Side-chain swaps in a minibinder against a HEAT repeat protein

The target was a HEAT repeat-containing protein from Glycomyces harbinensis.

Target sequence: MGLMQSGDPQNQEEGFANLLSLAGENIAALVEEFGAEDRDLGLRRWLLELIASAKTAGAIPILKEQLASSDEMLRYWARHGLEILDTKQSRTIL

Starting minibinder: NNEDNEPPTPEDRELAKFLKSGKFLLKKTKPLAKLKKKIAEALGAEGVIAYAKAMSAFEKGNVRKGIRILKDFSKKVIKELEKN

Structure prediction before any mutation:
Amino acid sequence: MGLMQSGDPQNQEEGFANLLSLAGENIAALVEEFGAEDRDLGLRRWLLELIASAKTAGAIPILKEQLASSDEMLRYWARHGLEILDTKQSRTIL
Amino acid sequence: NNEDNEPPTPEDRELAKFLKSGKFLLKKTKPLAKLKKKIAEALGAEGVIAYAKAMSAFEKGNVRKGIRILKDFSKKVIKELEKN
């Protein structure tokens, strides 16, 4: 789960934006790591949040798959990622 | 790692704040533009994955494990930069 903190310093927001840019540049590695991790739900949630927030078409297959996840937070990030992509492909899935 | 079980010091907590910001990735990835693209991409991917693993450790209350994960990655980046 992404943490929203009222009054949080801008340094934390800047670091997260840089992390999202790096995630987009390395989406295939993130998807591979997410698929290999089958036991640590907290890590899976963090990985999928980064994948979904990267705003890259490379995330679409795993986001589509996770729409059917048994975990509520994975379903949330899958839908969110497809919504913010707003491509013809992602809209067809939703 | 047995050291992961020790209580965090005030210095550990300040380091954890910096690491949680993600800025350590910015400092480590910008100099990589002068390395071969393939190497830079591999270290960038490892950095993002290490960040996620460290964040999970922080959420579980294990501050020292989260710090160790990110320190180990930072050592790898420094070693690669020293190779020219």
């Amino acid at each position: 789960m992404g943490l929203m903190q009222s009054g949080d310093p801008q340094n934390q927001e800047e670091g997260f934006a840089n992390l999202l840019s790096l995630a987009g540049e390395n989406i295939a590695a993130l998807v591979e790591e997410f698929g290999a991790e089958d036991r640590d739900l907290g890590l899976r949630r963090w990985l999928l949040e980064l994948i979904a927030s990267a705003k890259t078409a490379g995330a679409i297959p795993i986001l589509k798959e996770q729409l059917a996840s048994s975990d509520e937070m994975l379903r949330y990030w899958a839908r969110h990622g497809l919504e913010i992509l707003d491509t013809k492909q992602s809209r067809t899935i939703l | 790692n047995n050291e992961d079980n020790e209580p965090p010091t005030p210095e550990d907590r300040e380091l954890a704040k910096f690491l949680k910001s993600g800025k350590f990735l910015l400092k480590k990835t910008k100099p990589l533009a002068k390395l071969k693209k393939k190497i830079a991409e591999a270290l960038g991917a490892e950095g993002v994955i290490a960040y996620a693993k460290a964040m999970s450790a922080f959420e579980k209350g294990n501050v020292r494990k989260g710090i160790r994960i990110l320190k180990d990655f930072s050592k790898k980046v420094i070693k690669e930069l020293e190779k020219n």

All structures and effects on binding described here were computed predictions, and none was measured.

1. With T29D and Y51W, the binder's predicted hold on the target tightened greatly. In binder helix 3, Y51 had rested against target L19, whereas W51 also reached target W46 and L50. The broader indole ring plausibly covered more of this hydrophobic patch, although the swaps were not tested separately. In helix 2, D29 gave up the contact T29 had made with target L22. Binder S56 gained a hydrogen bond to target D40. This variant became the running best.

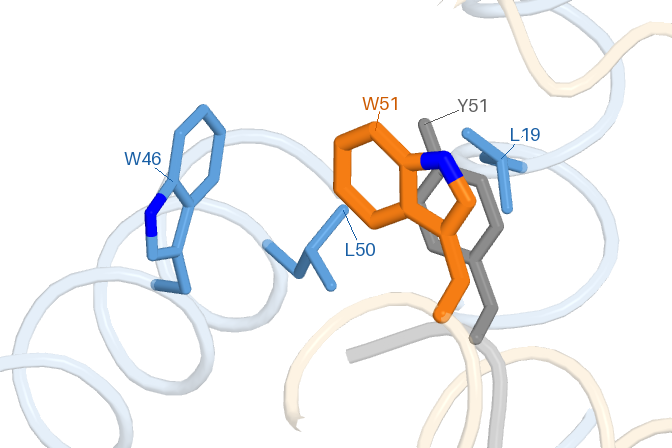
Y51W beside target L19, W46 and L50, with the old side chain gray, the new one orange and target residues blue, as in all the close-ups. In every panel, a dashed line is a polar contact in that particular model; the description keeps to bonds found in a majority of the models.

2. The combination of F18Y, K20V and E59I was a large predicted loss for binding. The variant could not be placed reliably on the target. In binder helix 1, F18 had touched target Q5, while K20 had no lasting partner. In helix 3, E59 had both lain against and hydrogen-bonded to target W46. An isoleucine side chain cannot accept that bond, which was one possible cause. The swaps were dropped.

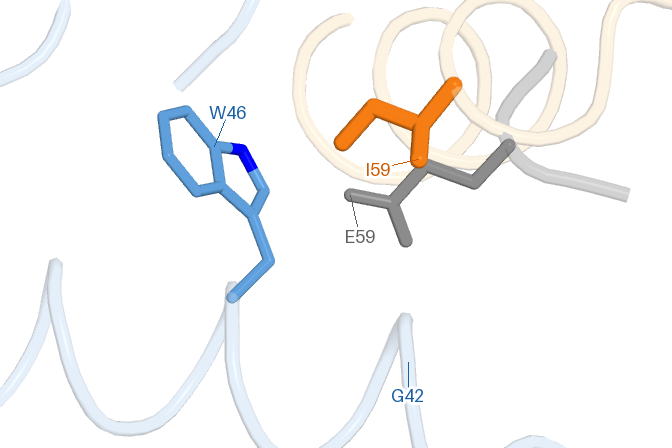
E59I with target G42 and W46.

3. The L25F variant showed poorer predicted binding. In binder helix 2, F25 kept the leucine's backbone hydrogen bond to target N18 and its contact with L22, and added target L19. Binder V48 also picked up target L19 and A23. These contacts did not explain the decline, though the rigid ring may have fitted less comfortably. L25 was retained.

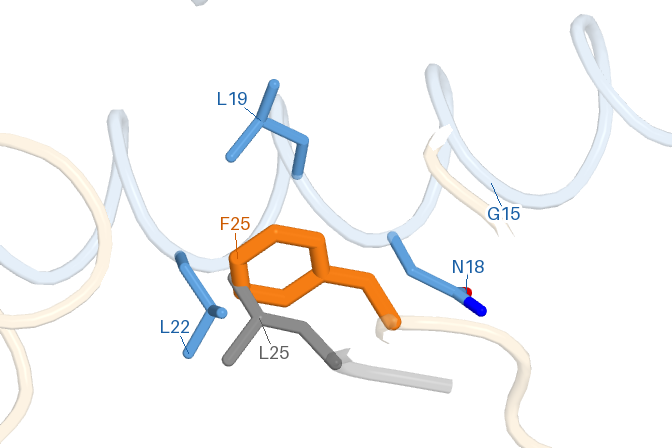
L25F with target G15, N18, L19 and L22.

4. When F18I, L26F and E59Q were introduced, the modelled complex was much weaker. Binder I18 lost touch with target Q5, and position 26, in helix 2, moved from target E14 to L19 and L22. Q59 still hydrogen-bonded to target W46 but no longer lay against it. A new salt bridge from binder K23 to target E14 and a contact from binder W51 to target L3 evidently did not compensate. No single swap could be blamed, and none was kept.

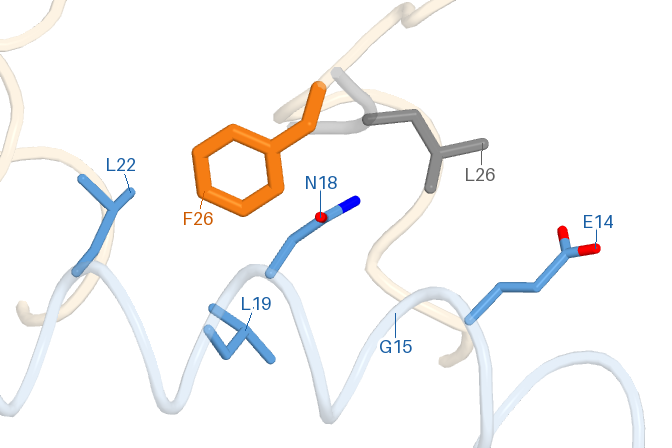
L26F with target E14, G15, N18, L19 and L22.

5. Carrying E14K and L26N, the binder was predicted to bind about as well as the running best. Binder position 14, in helix 1, had no stable contact with either charge. Binder N26 leaned on target N18, where the leucine had leaned on target E14. Both neighbours are polar, which may be why a hydrophobic side chain seemed unnecessary here. The running best stood.

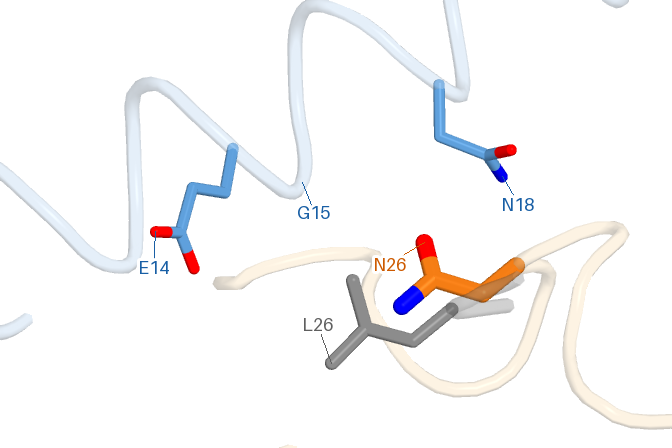
L26N with target E14, G15 and N18.

6. Bottom line on L19I, K36P and G44A: improved predicted binding. Binder positions 19, in helix 1, and 36, in a loop, had no persistent target contact before or after. Position 44, in helix 3, only grazed target L22 and N26 as either residue. Binder K23 gained a salt bridge to target E14. Alanine favors helices more than glycine does, and proline restricts a loop, so a steadier binder fold was a possible but untested explanation. All three swaps were carried forward.

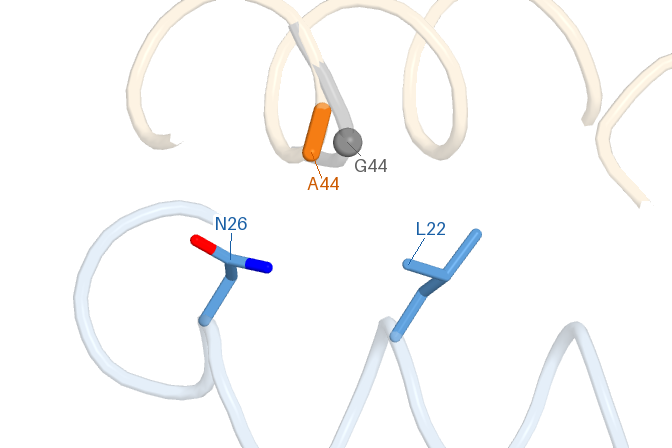
G44A with target L22 and N26.

7. With D29T, the modelled grip on the target tightened. Restoring the original threonine to binder helix 2 recovered the contact with target L22 that aspartate had lacked. Threonine's methyl group presumably suited a leucine neighbour better than a carboxylate did. The result also suggested that Y51W had driven the gain in trial 1, despite its companion swap. This variant became the running best.

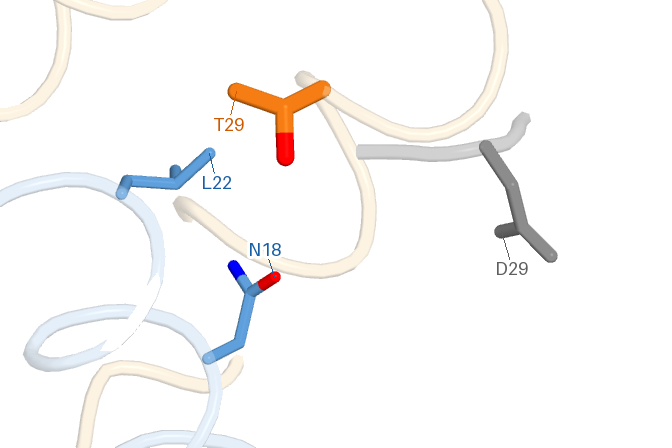
D29T with target N18 and L22, the old binder overlaid on the new pose.

8. S21G was roughly binding-neutral in the prediction. At the end of binder helix 1, S21 had only brushed target G15 and F16, and glycine was similarly marginal, skimming those residues and Q12. The serine hydroxyl apparently contributed little at this edge of the interface. The swap was not adopted.

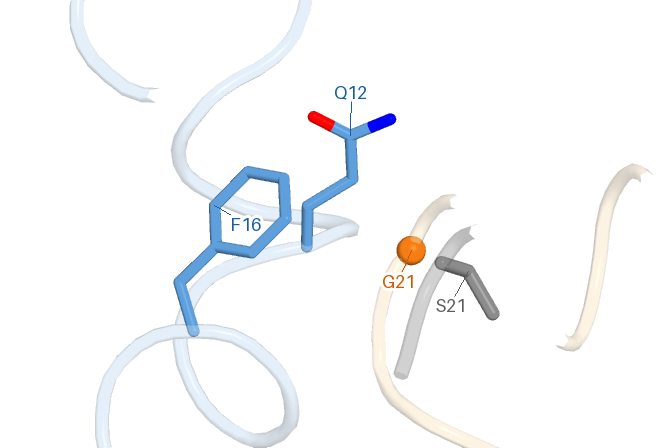
S21G with target Q12 and F16.

9. The variant with A52S, M55V and E59D showed far poorer predicted binding. No dependable bound arrangement emerged. All three positions lay in binder helix 3, where A52 had met target L47, M55 and E59 had flanked target W46, and E59 had hydrogen-bonded to it. Serine brought polarity to a hydrophobic spot, while valine and aspartate shortened the reach toward the tryptophan. Any of these could have mattered, and all were discarded.

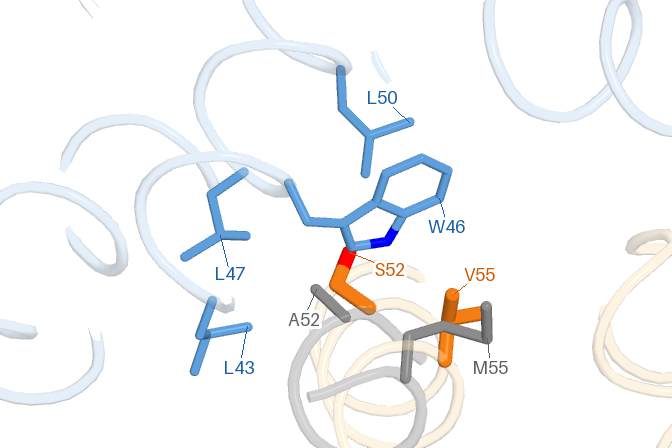
A52S and M55V with target L43, W46, L47 and L50.

10. When E41K was introduced, the computed complex was about as tight as before. Early in binder helix 3, E41 had made only glancing contact with target N26. Lysine hydrogen-bonded to that residue and to the backbone of target E25. Such bonds at an interface's rim compete with water and cost a flexible side chain its freedom, so they may have yielded little net benefit. E41 stayed.

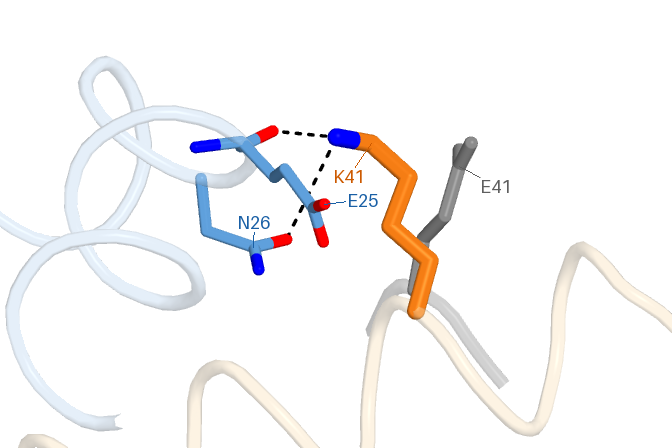
E41K with target E25 and N26.

11. Carrying E41A and K60T, the binder was probably little different in predicted strength from the running best. Binder A41 remained at the fringe of target N26, as glutamate had been. Further along helix 3, T60 lost the salt bridge from K60 to target D40 and found no replacement. That bridge therefore looked dispensable, at least alongside E41A. Neither swap was kept.

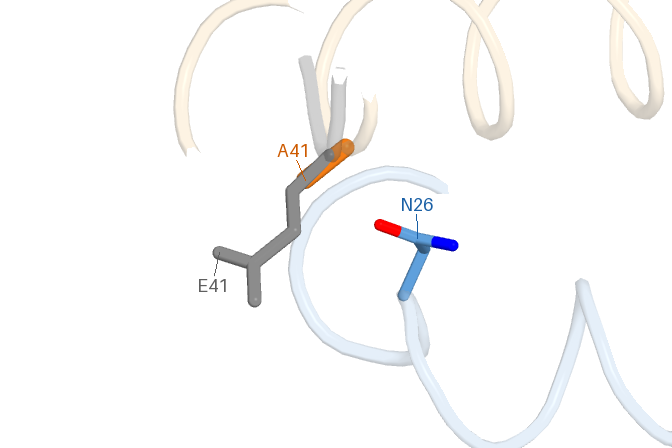
E41A with target N26.

12. Bottom line on E59M and K60R: poorer predicted binding. Binder R60 preserved the salt bridge to target D40, while M59 stayed against target W46 without the hydrogen bond. The binder also shifted: its W51 gained target N18 and L22, and its A52 backbone hydrogen-bonded to target W46. Meanwhile, binder L26, T29 and A45 parted from target N18, L22 and N26, respectively. E59's bond may have helped position the helix, but arginine's role could not be excluded. The running best was unchanged.

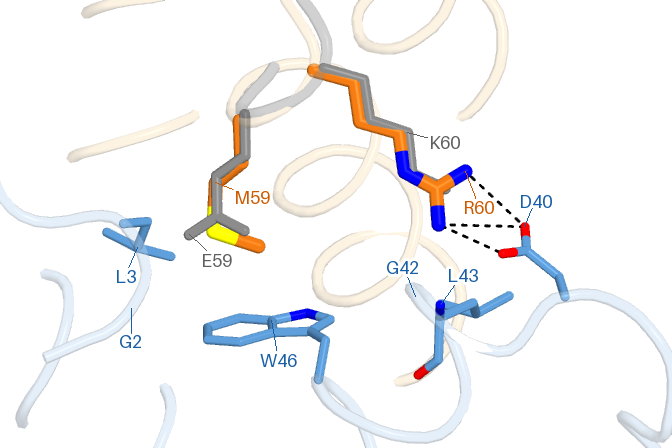
E59M and K60R with target G2, L3, D40, G42, L43 and W46, the old binder overlaid on the new pose.

13. With I49K, A52E and K60H, the predicted hold on the target loosened sharply. The variant had no trustworthy placement. Along binder helix 3, I49 had touched target E33, A52 had sat against target L47, and K60 had paired with target D40. Lysine might have complemented E33, and trial 11 had tolerated losing the D40 bridge. That made a larger, charged residue beside L47 the likeliest suspect, though it was not isolated. The swaps were rejected.

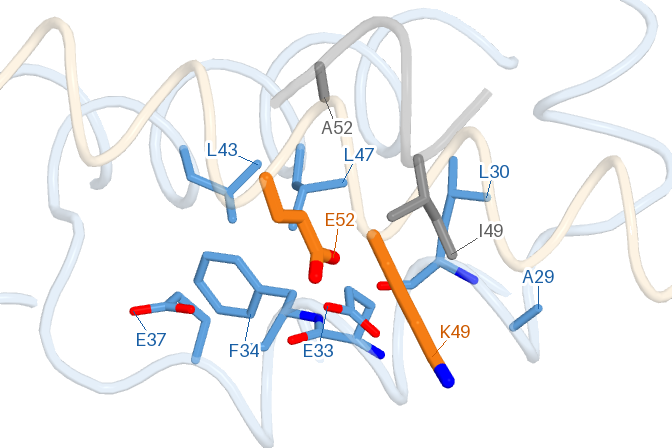
I49K and A52E with target A29, L30, E33, F34, E37, L43 and L47, the variant overlaid on the earlier design's pose.

14. Together, K23W, L26S and S56N were predicted to be about binding-neutral. In binder helix 2, K23 had only skirted target E13 and G15, whereas W23 lay against E14 and G15. Binder S26 gave up those two neighbours but stayed against target N18 and hydrogen-bonded to it. In helix 3, N56 reproduced serine's hydrogen bonds to target D40 and the L43 backbone, and its contacts with G42 and L43. Binder V48 and I49 gained target A23 and L30, respectively, while E59 stopped resting against target W46. Gains and losses may have cancelled, and the running best remained.

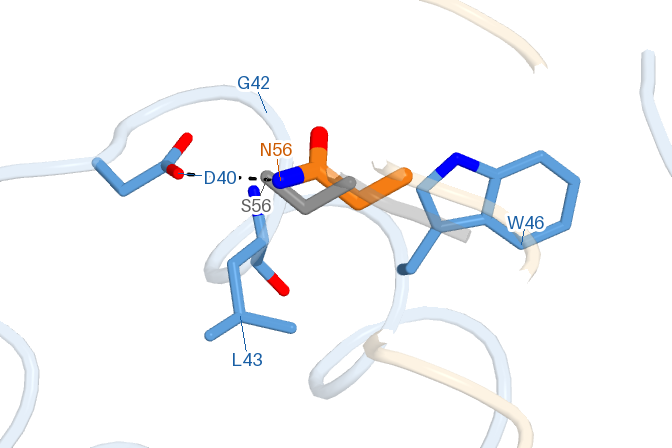
S56N with target D40, G42, L43 and W46.

15. The A52M variant showed much poorer predicted binding. Binder A52 had touched only target L47, and methionine added W46 and L50, but the binder moved. Its L26 left target N18, its T29 traded target L22 for L19, and its V48 also lost L22. Binder E41 ended up against the like-charged target E25. The longer side chain probably acted as a wedge, making local contacts at the expense of the wider fit. A52 was retained.

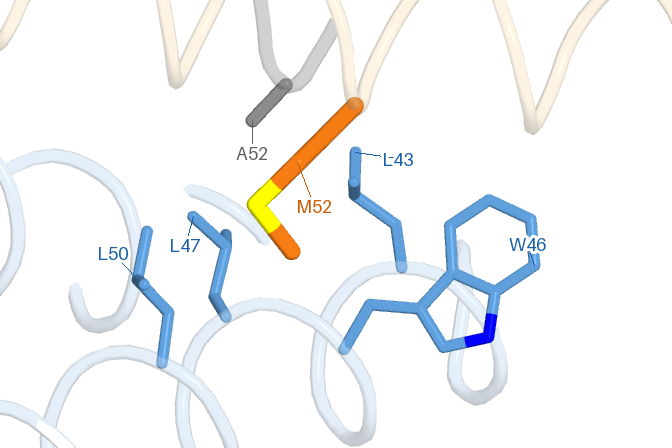
A52M with target L43, W46, L47 and L50.

16. When E41D, A52G and K60A were introduced, the predicted complex was far weaker. Its arrangement was too uncertain for contacts to be read. Binder E41's faint contact with target N26 and K60's bridge to target D40 had both seemed expendable earlier, so suspicion fell on A52G, without proof. Glycine removed the methyl group that had met target L47 and may have destabilized helix 3. None of the swaps was kept.

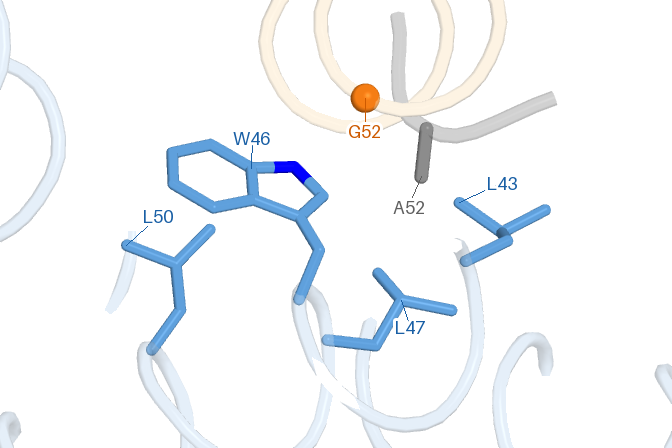
A52G with target L43, W46, L47 and L50.

The best design overall came from trial 7 and differed from the start by L19I, K36P, G44A and Y51W. It was predicted to bind far better than the starting design, with a confidently modelled interface.

Final sequence: NNEDNEPPTPEDRELAKFIKSGKFLLKKTKPLAKLPKKIAEALAAEGVIAWAKAMSAFEKGNVRKGIRILKDFSKKVIKELEKN

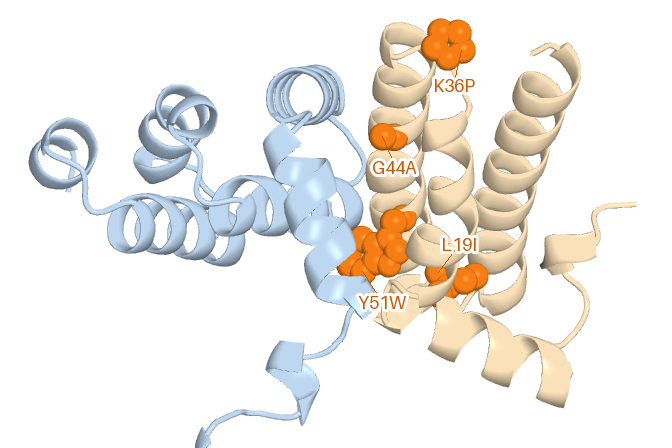
The whole final complex, with the target pale blue, the binder pale orange and side chains that differ from the start shown as orange spheres.

The predictions favored a close fit between binder helix 3 and the target's hydrophobic surface. That meant a broad aromatic at position 51, with tryptophan spanning target L19, W46 and L50, beside a small nonpolar residue at 52, with alanine against target L47. Binder V48, against target L19, L22 and L30, and M55, against target W46, completed this core, though neither was varied alone. From helix 2, threonine at 29 suited target L22 better than aspartate did.

Around that core, the predictions favored glutamate at binder position 59 to hydrogen-bond with target W46. Every variant replacing it fared worse, albeit always with other swaps present. Position 56 accepted a compact polar residue, serine or asparagine, bonding to target D40 and the L43 backbone. Binder K53 paired with target E33 but was never tested, while positions 21, 26, 41 and 60 each tolerated some substitutions.

The changes to avoid, on these predictions, were extra bulk at binder positions 25 and 52, aspartate at 29, and probably any departure from A52 or E59. Added contacts were not enough in themselves, especially when they moved the binder away from target N18 and L22.